Engineer: I have a nanobody (VHH) designed against a DUF1858 domain-containing protein from Porphyromonas.

The target is: MTDTTPLLITPETKVGTMLDRYPELIDTLVSLSDRYRNLTNPILRKSVAPRTPLKLAAQMGGVDLALLVNTLRQAVGQPLLDLPK

The starting design is: EVQLVESGGGLVKPGGSLRLSCAASGFTVSDALLAWFRQAPGKEREFVSAIFTNGSIYYADSVKGRFTISRDNAKNSLYLQMNSLRAEDTAVYYCAAYVAVRLGGRLPPRFVWGQGTLVTVSS

This is the structural model for those sequences.
């Protein structure tokens, strides 16, 4: 069953962990970059996403790290981080 | 009802300037992530610039130093000042707002999009 403990979203948060807790965030990711549609691939989702922190995911998707992290934080109701460019 | 209406697009020569406007209704712009995206013919929509609720501003590398995003809370509006325009800036520009709707497990977070305004940079 769903864990009610909040998962803190930071640049170090693993994509797989985040999507396991908040599966609806795939739509948010895809809205930021079509490259994130690759996360619907079961192989990438199962093998690569659990080892990929958001800071690397930003590079892979061509998305600014602060934009990525803070959009995701806003989506789940977490206070925005003051992240350097 | 939540609505975004863009204006200010047009034809401009390389090196010229345009100012895009986006009037918001149905929500207060200071409560939302506000962004500009653009889509050139045959290409994927790409991020241009954003301003977050805390005032933090971000730009795509391709527009940094040439474009300036701003918001006017009193007019409930978002702006994009575009200077030193290049042919590769030709696109339909979209205003977008990420309205702060907490994910409760039933509804995904959702951008609200305007209809777009065409910017053409050509000799």
């Amino acid at each position: 069953m769903t864990d009610t403990t909040p998962l803190l979203i930071t640049p170090e948060t693993k994509v797989g962990t985040m999507l396991d807790r908040y599966p609806e965030l795939i739509d948010t990711l895809v809205s930021l970059s079509d490259r994130y549609r690759n996360l619907t691939n079961p192989i990438l989702r199962k093998s690569v996403a659990p080892r990929t922190p958001l800071k690397l995911a930003a590079q892979m998707g061509g998305v600014d790290l602060a934009l990525l992290v803070n959009t995701l934080r806003q989506a789940v109701g977490q206070p925005l981080l003051d992240l350097p460019k | 009802e939540v609505q975004l209406v863009e204006s200010g697009g047009g034809l401009v020569k390389p090196g010229g300037s345009l100012r895009l406007s986006c009037a918001a209704s149905g929500f207060t712009v200071s409560d939302a992530l506000l962004a500009w995206f653009r889509q050139a013919p045959g290409k994927e929509r790409e991020f241009v610039s954003a301003i977050f609720t805390n005032g933090s501003i971000y730009y795509a590398d391709s527009v940094k130093g040439r474009f300036t995003i701003s918001r006017d809370n009193a007019k409930n509006s978002l702006y994009l000042q575009m200077n030193s325009l290049r042919a590769e800036d030709t696109a339909v520009y979209y205003c977008a707002a990420y309205v702060a709707v907490r994910l409760g497990g039933r509804l995904p977070p959702r951008f609200v999009w305007g209809q777009g305004t065409l910017v053409t940079v050509s000799s």

How does it sit?

Analyst: The structures and binding outcomes here are all in silico predictions, not measurements. Numbering is sequential along each chain, with no antibody scheme.

The binder lies mostly against helices. In CDR2, F52 rests on target L67, N70 and L80, N54 on target L80, and Y58 on target A66. Framework F47 meets target L67, and CDR1's L33 meets target T71. In CDR3, Y98 lies against target T28, T71 and A75, with a backbone hydrogen bond to Q74. Binder R102 touches target V76, and F111 covers target S31 and L32. Each step makes swaps in the parent, the best binder so far.

Engineer: My colleague expects Y58F/A100L to bind more poorly than the parent. Is that the prediction?

Analyst: Yes, predicted binding is weaker. Y58F removes the hydroxyl from the ring against target A66, and A100L enlarges a residue that only grazes target Q74. The variant has no reliable pose, so the loss can't be traced to either swap.

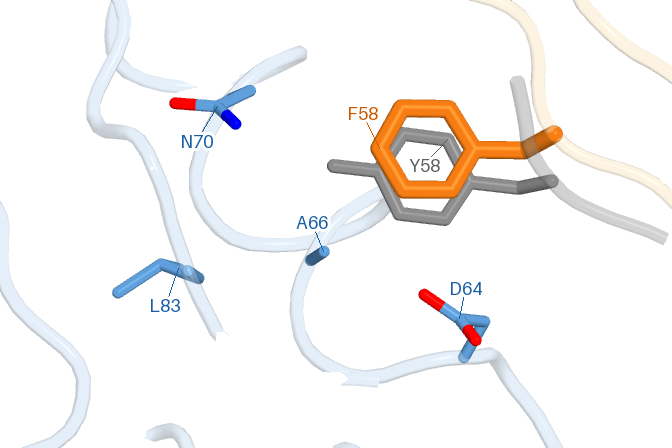
Y58F near target D64, A66 and N70, with the old side chain gray, the new one orange and target residues blue. Only one of the repeated predictions is pictured each time, with dashes for its possible hydrogen bonds; the text counts only contacts that most of the models share.

Engineer: What is the expected outcome of V99Y/P108Y?

Analyst: Probably diminished binding. Neither original residue touches the target steadily. Two large rings, one replacing a proline, might alter CDR3's shape, but the variant's placement is too uncertain for contacts to explain the result.

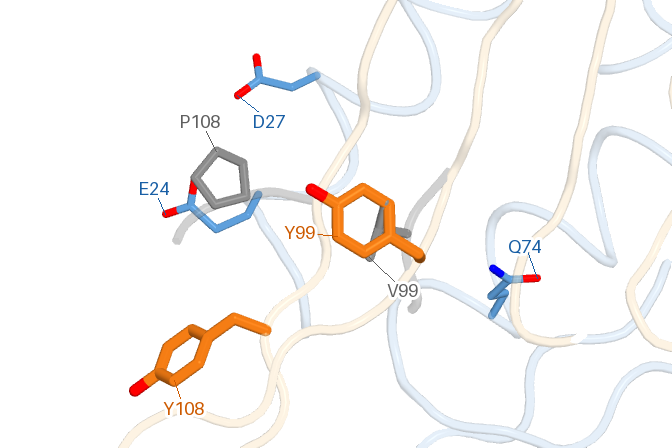
V99Y/P108Y laid onto the parent's pose, with target E24, D27 and Q74.

Engineer: Is binding better after Y59L/R102T, or not?

Analyst: No, it's predicted to be worse. Binder Y59 only brushes target K85, while R102 lies against target V76. Threonine may be too short to keep that contact, though there is no dependable pose to confirm it.

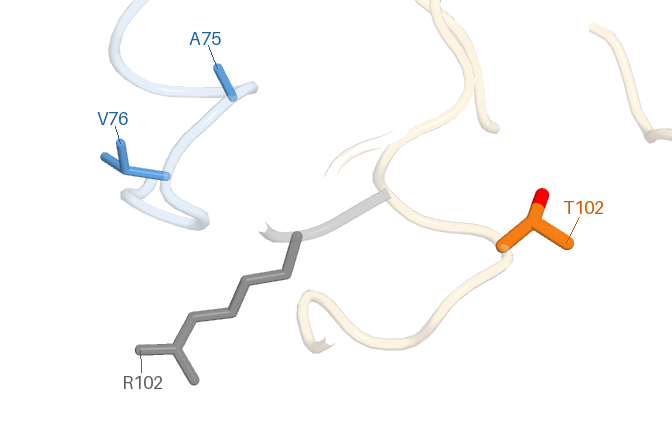
R102T laid onto the parent's pose, beside target A75 and V76.

Engineer: What's the verdict on F52S/T53S?

Analyst: Unfavourable, with weaker predicted binding. Binder F52 spans target L67, N70 and L80, whereas T53 hardly reaches target Q74. The new contacts are uncertain, but a small polar serine plausibly covers those leucines less well than a phenyl ring.

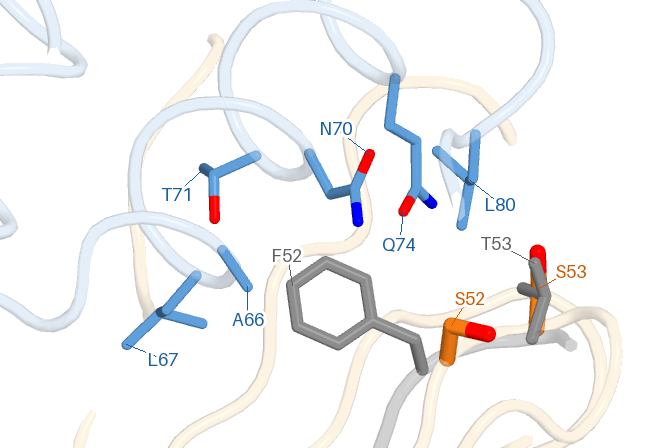
F52S/T53S with target L67, N70, Q74 and L80.

Engineer: Does Y58W/G105R fall below the parent, as my colleague suspects?

Analyst: The prediction agrees with your colleague. Tryptophan enlarges the ring against target A66, and arginine replaces a flexible glycine with no steady contact. Either could be disruptive, and the variant can't be placed well enough to tell.

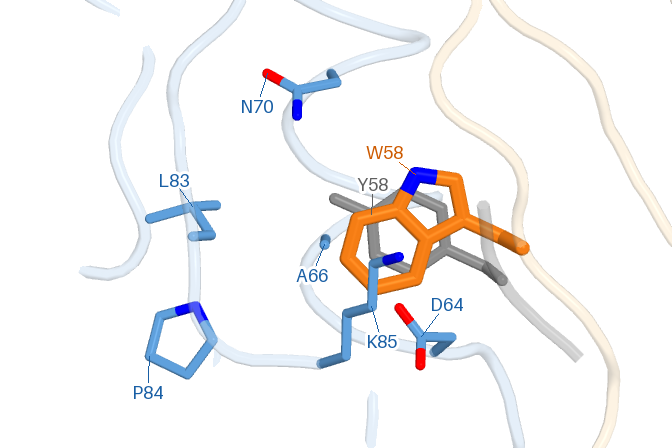
Y58W with target D64, A66, N70 and K85.

Engineer: What should I expect from F52K/R102G?

Analyst: Binding is expected to weaken. Lysine brings a charge where the ring meets target L67 and L80, and glycine removes the side chain by target V76. Both could cost nonpolar packing, although no clear pose emerges.

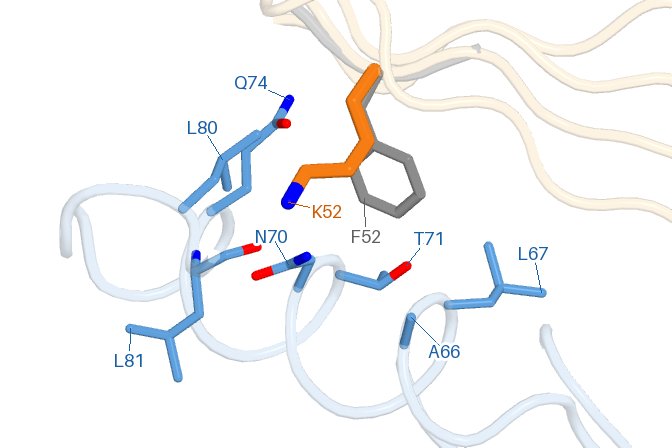
F52K laid onto the parent's pose, among target L67, N70 and L80.

Engineer: Does Y98F/F111L improve binding, or not?

Analyst: No, modelled binding is worse. Y98F takes the hydroxyl off the ring against target T28, T71 and A75, and F111L shrinks the side chain covering target S31 and L32. With the variant's position unresolved, the cause stays open.

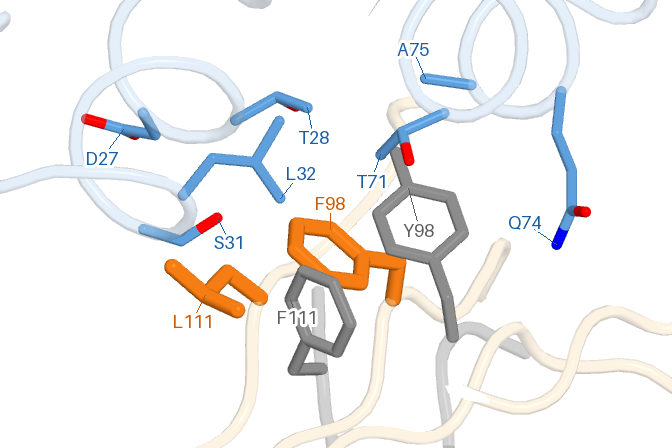
Y98F/F111L with target T28, S31, L32, T71 and A75.

Engineer: And the verdict on N54D/A100V?

Analyst: Unfavourable: computed binding drops. Aspartate puts a negative charge where neutral asparagine meets target L80, and valine adds bulk close to target Q74. A charge beside leucine may be costly, but I infer that from the parent, since the variant lacks a trustworthy pose.

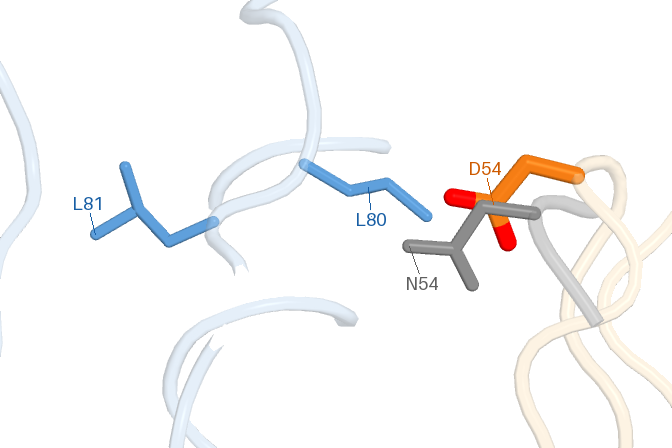
N54D beside target L80 and L81.

Engineer: For T53E/P109Y, my colleague expects poorer binding than the parent's. What's your opinion?

Analyst: Poorer is the prediction. Binder T53 skims target Q74, and P109 skims target E24 and T28. Both replacements are larger, but these faint contacts don't explain the loss, and the new ones can't be assigned.

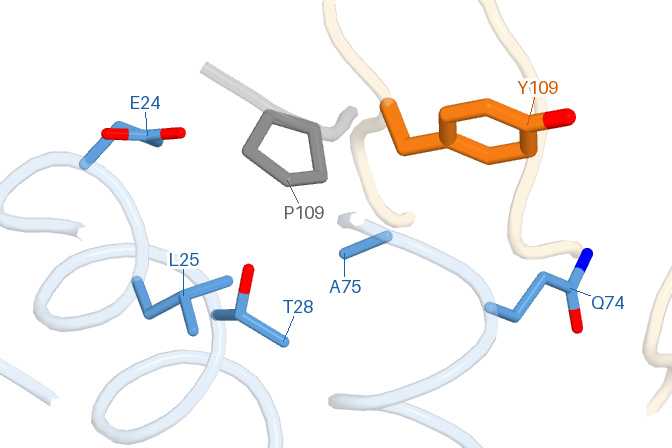
P109Y with target E24, T28, Q74 and A75.

Engineer: What is the expected outcome of I57T/Y98L?

Analyst: Probably improved binding, and this becomes the parent. Binder position 57 has no steady contact before or after. L98 keeps target A75 but gives up tyrosine's contacts with T28 and T71, and the backbone hydrogen bond to Q74. A compact aliphatic side chain may fit this helical surface more easily, though the contacts alone don't explain the gain and I57T may contribute.

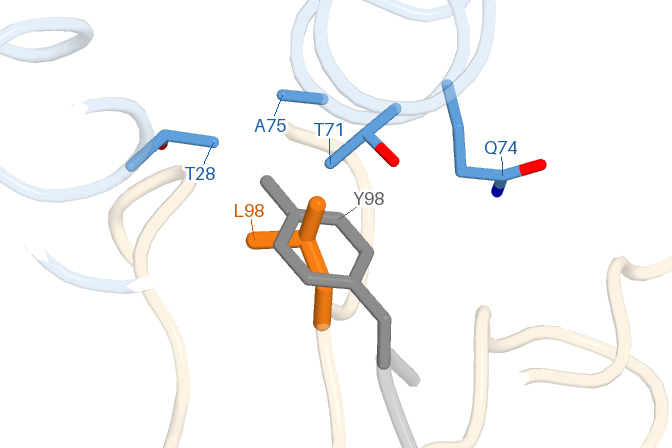
Y98L with target T28, T71, Q74 and A75.

Engineer: Is binding better after L98F/R102G?

Analyst: No, it's predicted to be far worse, with no reliable pose. In the parent, L98 meets target A75 and R102 now lies against target G77. Phenylalanine may be too bulky for the first site, or glycine may loosen CDR3 at the second; this step doesn't separate them.

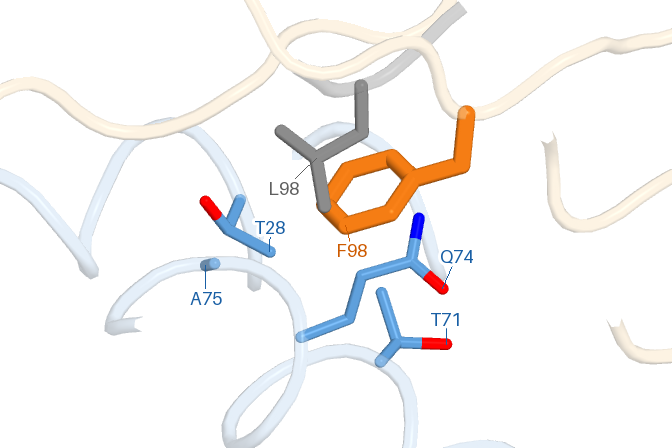
L98F with target T28, T71, Q74 and A75.

Engineer: What's the verdict on V99P/L107R?

Analyst: Favourable: predicted binding improves greatly, and both swaps carry forward. Neither old residue has a steady contact. Now P99 grazes target Q74, and R107 lies against target E24 and forms a salt bridge with it.

Elsewhere, binder Y58 gains target D64, L98 gains a backbone hydrogen bond to target Q74, and P108 takes over target E24 from P109, which also loses its backbone hydrogen bond to target T28. Charge pairing and a loop stiffened by proline are both plausible contributors.

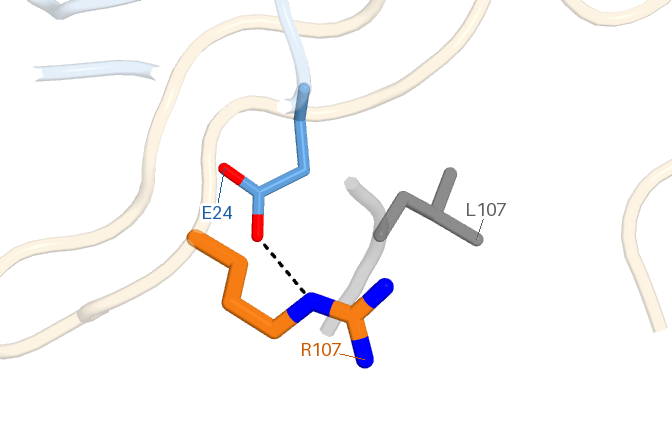
L107R beside target E24, with the old binder laid onto the new pose.

Engineer: Is P109R/R110T a poorer binder than the parent, as my colleague thinks?

Analyst: No, predicted binding is comparable, and the parent stays. Binder position 109 trades target A75 for a salt bridge with target E24 and a backbone hydrogen bond to T28. Binder T110 still touches target D27 but loses arginine's salt bridge. Among other shifts, binder E44 leaves target D34 to pair with target R35, and Y58 loses target D64. The gains and losses may cancel.

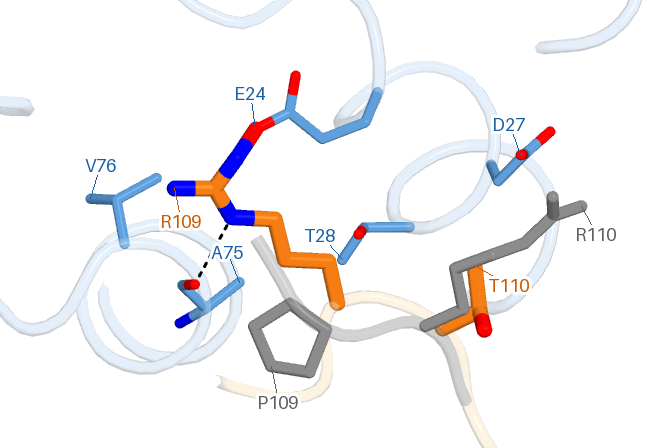
P109R/R110T with target E24, D27, T28 and A75.

Engineer: What is expected of L33T/T57V?

Analyst: Much weaker predicted binding. Binder L33 rests on target T71, whereas T33 hydrogen-bonds to target Q74. Position 57 keeps its backbone hydrogen bond to target K85, present in the current parent, but Y58 loses target D64. The new polar contact may not repay the cost of burying a hydroxyl, though T57V could also be responsible.

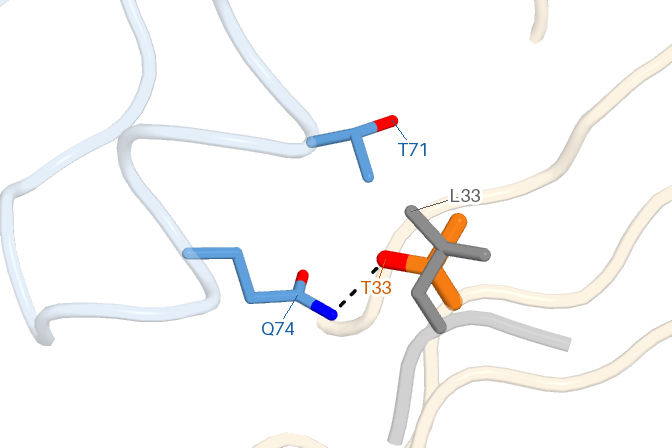
L33T beside target T71 and Q74.

Engineer: Is binding better after V101G/G105S, or not?

Analyst: Better, yes, in the prediction, so this is the new parent. Binder V101 lies against target V76 and G77, while G101 makes a backbone-to-backbone hydrogen bond with target Q74. Glycine's flexibility may allow that approach. S105 brushes target Y22, where glycine has no steady contact. Binder R45 also escapes the like charge of target R37, while R107 stops packing against target E24. Neither swap can take sole credit.

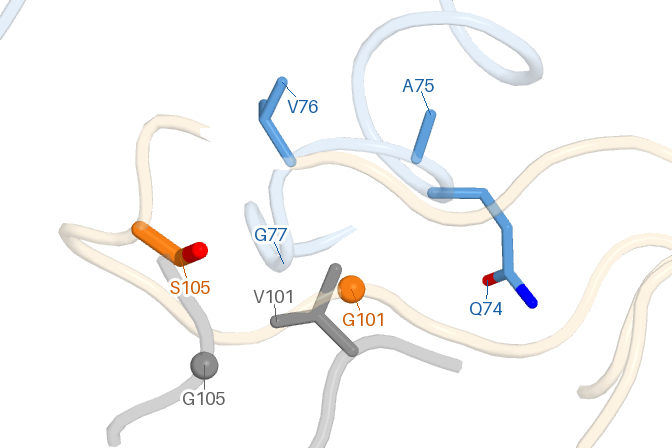
V101G/G105S with target Q74, A75, V76 and G77.

Engineer: What's the verdict on Y58I/P109I?

Analyst: Unfavourable, with weaker modelled binding and a different pose. In the parent, Y58 covers target D64, A66 and L67, and P109 touches target A75. I58 instead meets target V48 and R51, while I109 meets target R37 and N38, with a backbone hydrogen bond to N41. The move suggests that the ring, the proline or both help hold the parent's arrangement.

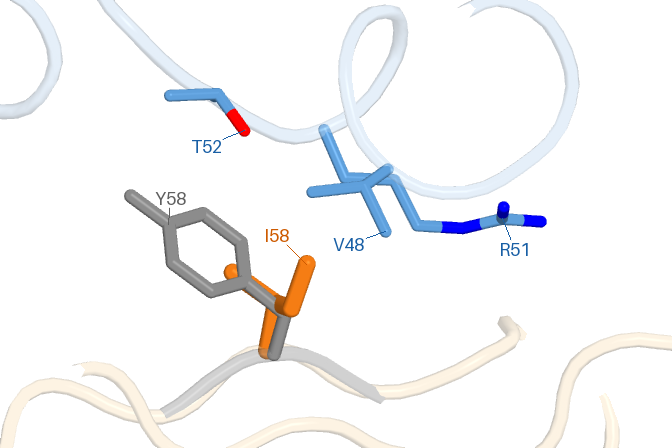
Y58I with target V48, R51 and T52, the old binder laid onto the new pose.

Engineer: My colleague thinks L33A/P109H binds less well than the parent. Do you agree?

Analyst: No, computed binding is about the same, so the parent stays. Binder A33 keeps target Q74 but lets go of T71, which binder L98 picks up, perhaps in compensation. H109 replaces proline's packing against target A75 with a hydrogen bond between backbones, and binder W113 loses target S31. So leucine's bulk at position 33 seems dispensable in this pairing.

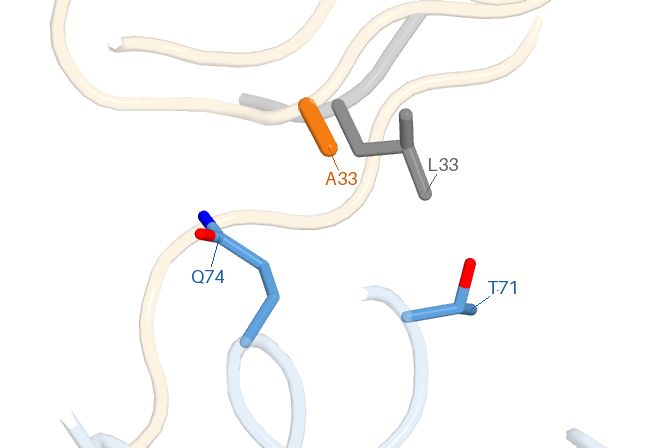
L33A beside target T71 and Q74.

Engineer: What is the expected outcome of F52R/Y58K?

Analyst: Binding is expected to fall sharply. Binder F52 sits against target L67, N70, T71 and L80, while R52 only skims that area. K58 forms a salt bridge with target D64 but gives up tyrosine's broader packing. Binder L33 also loses target Q74, and N54 loses target L80. The salt bridge apparently can't make up for the two rings on this partly hydrophobic patch.

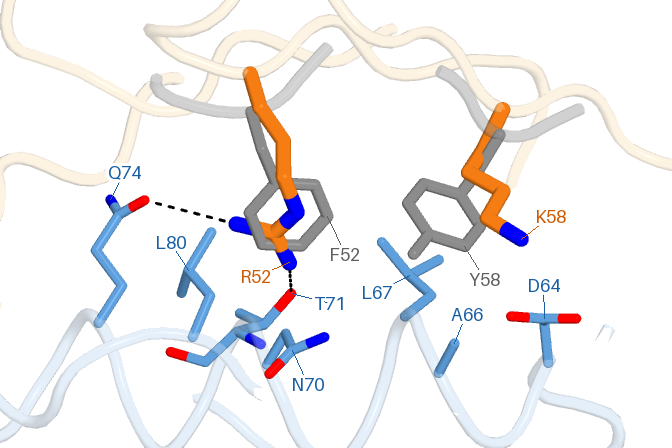
F52R/Y58K with target D64, A66, L67, N70 and L80.

Engineer: Which design comes out best?

Analyst: The one carrying I57T/Y98L/V99P/V101G/G105S/L107R. It is predicted to bind far better than the start, with a confidently modelled interface.

Its sequence is: EVQLVESGGGLVKPGGSLRLSCAASGFTVSDALLAWFRQAPGKEREFVSAIFTNGSTYYADSVKGRFTISRDNAKNSLYLQMNSLRAEDTAVYYCAALPAGRLGSRRPPRFVWGQGTLVTVSS

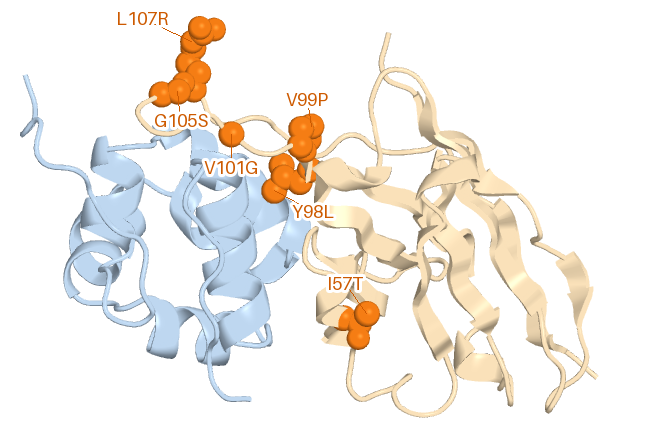
The final complex, with the target pale blue, the binder pale orange and side chains that differ from the start as orange spheres.

Engineer: So what does this target want from a binder?

Analyst: The predictions favour aromatic cover for its helices and nearby loops: binder F52 on target L67, N70, T71 and L80, and Y58 on target D64, A66 and L67. Binder F47 adds to the L67 patch, while F37, F111 and W113 gather around target S31.

In CDR3 they favour leucine at 98, proline at 99 and glycine at 101, with L98 and G101 making backbone hydrogen bonds to target Q74, and P108 resting on target Y22, L25 and A75. Arginine suits the acidic edge. Binder R110 pairs with target D27, and R107 arrives with a bridge to target E24, though it isn't among the final design's main contacts. There is some latitude at binder positions 33, 109 and 110.

The predictions disfavour variants with small polar or charged residues at binder position 52, replacements for Y58, phenylalanine at 98, threonine at 33, larger residues at 100 or shorter ones at 102. Every step pairs its swaps, so each preference is an inference, but together they favour keeping the aromatic packing over trading it for a salt bridge.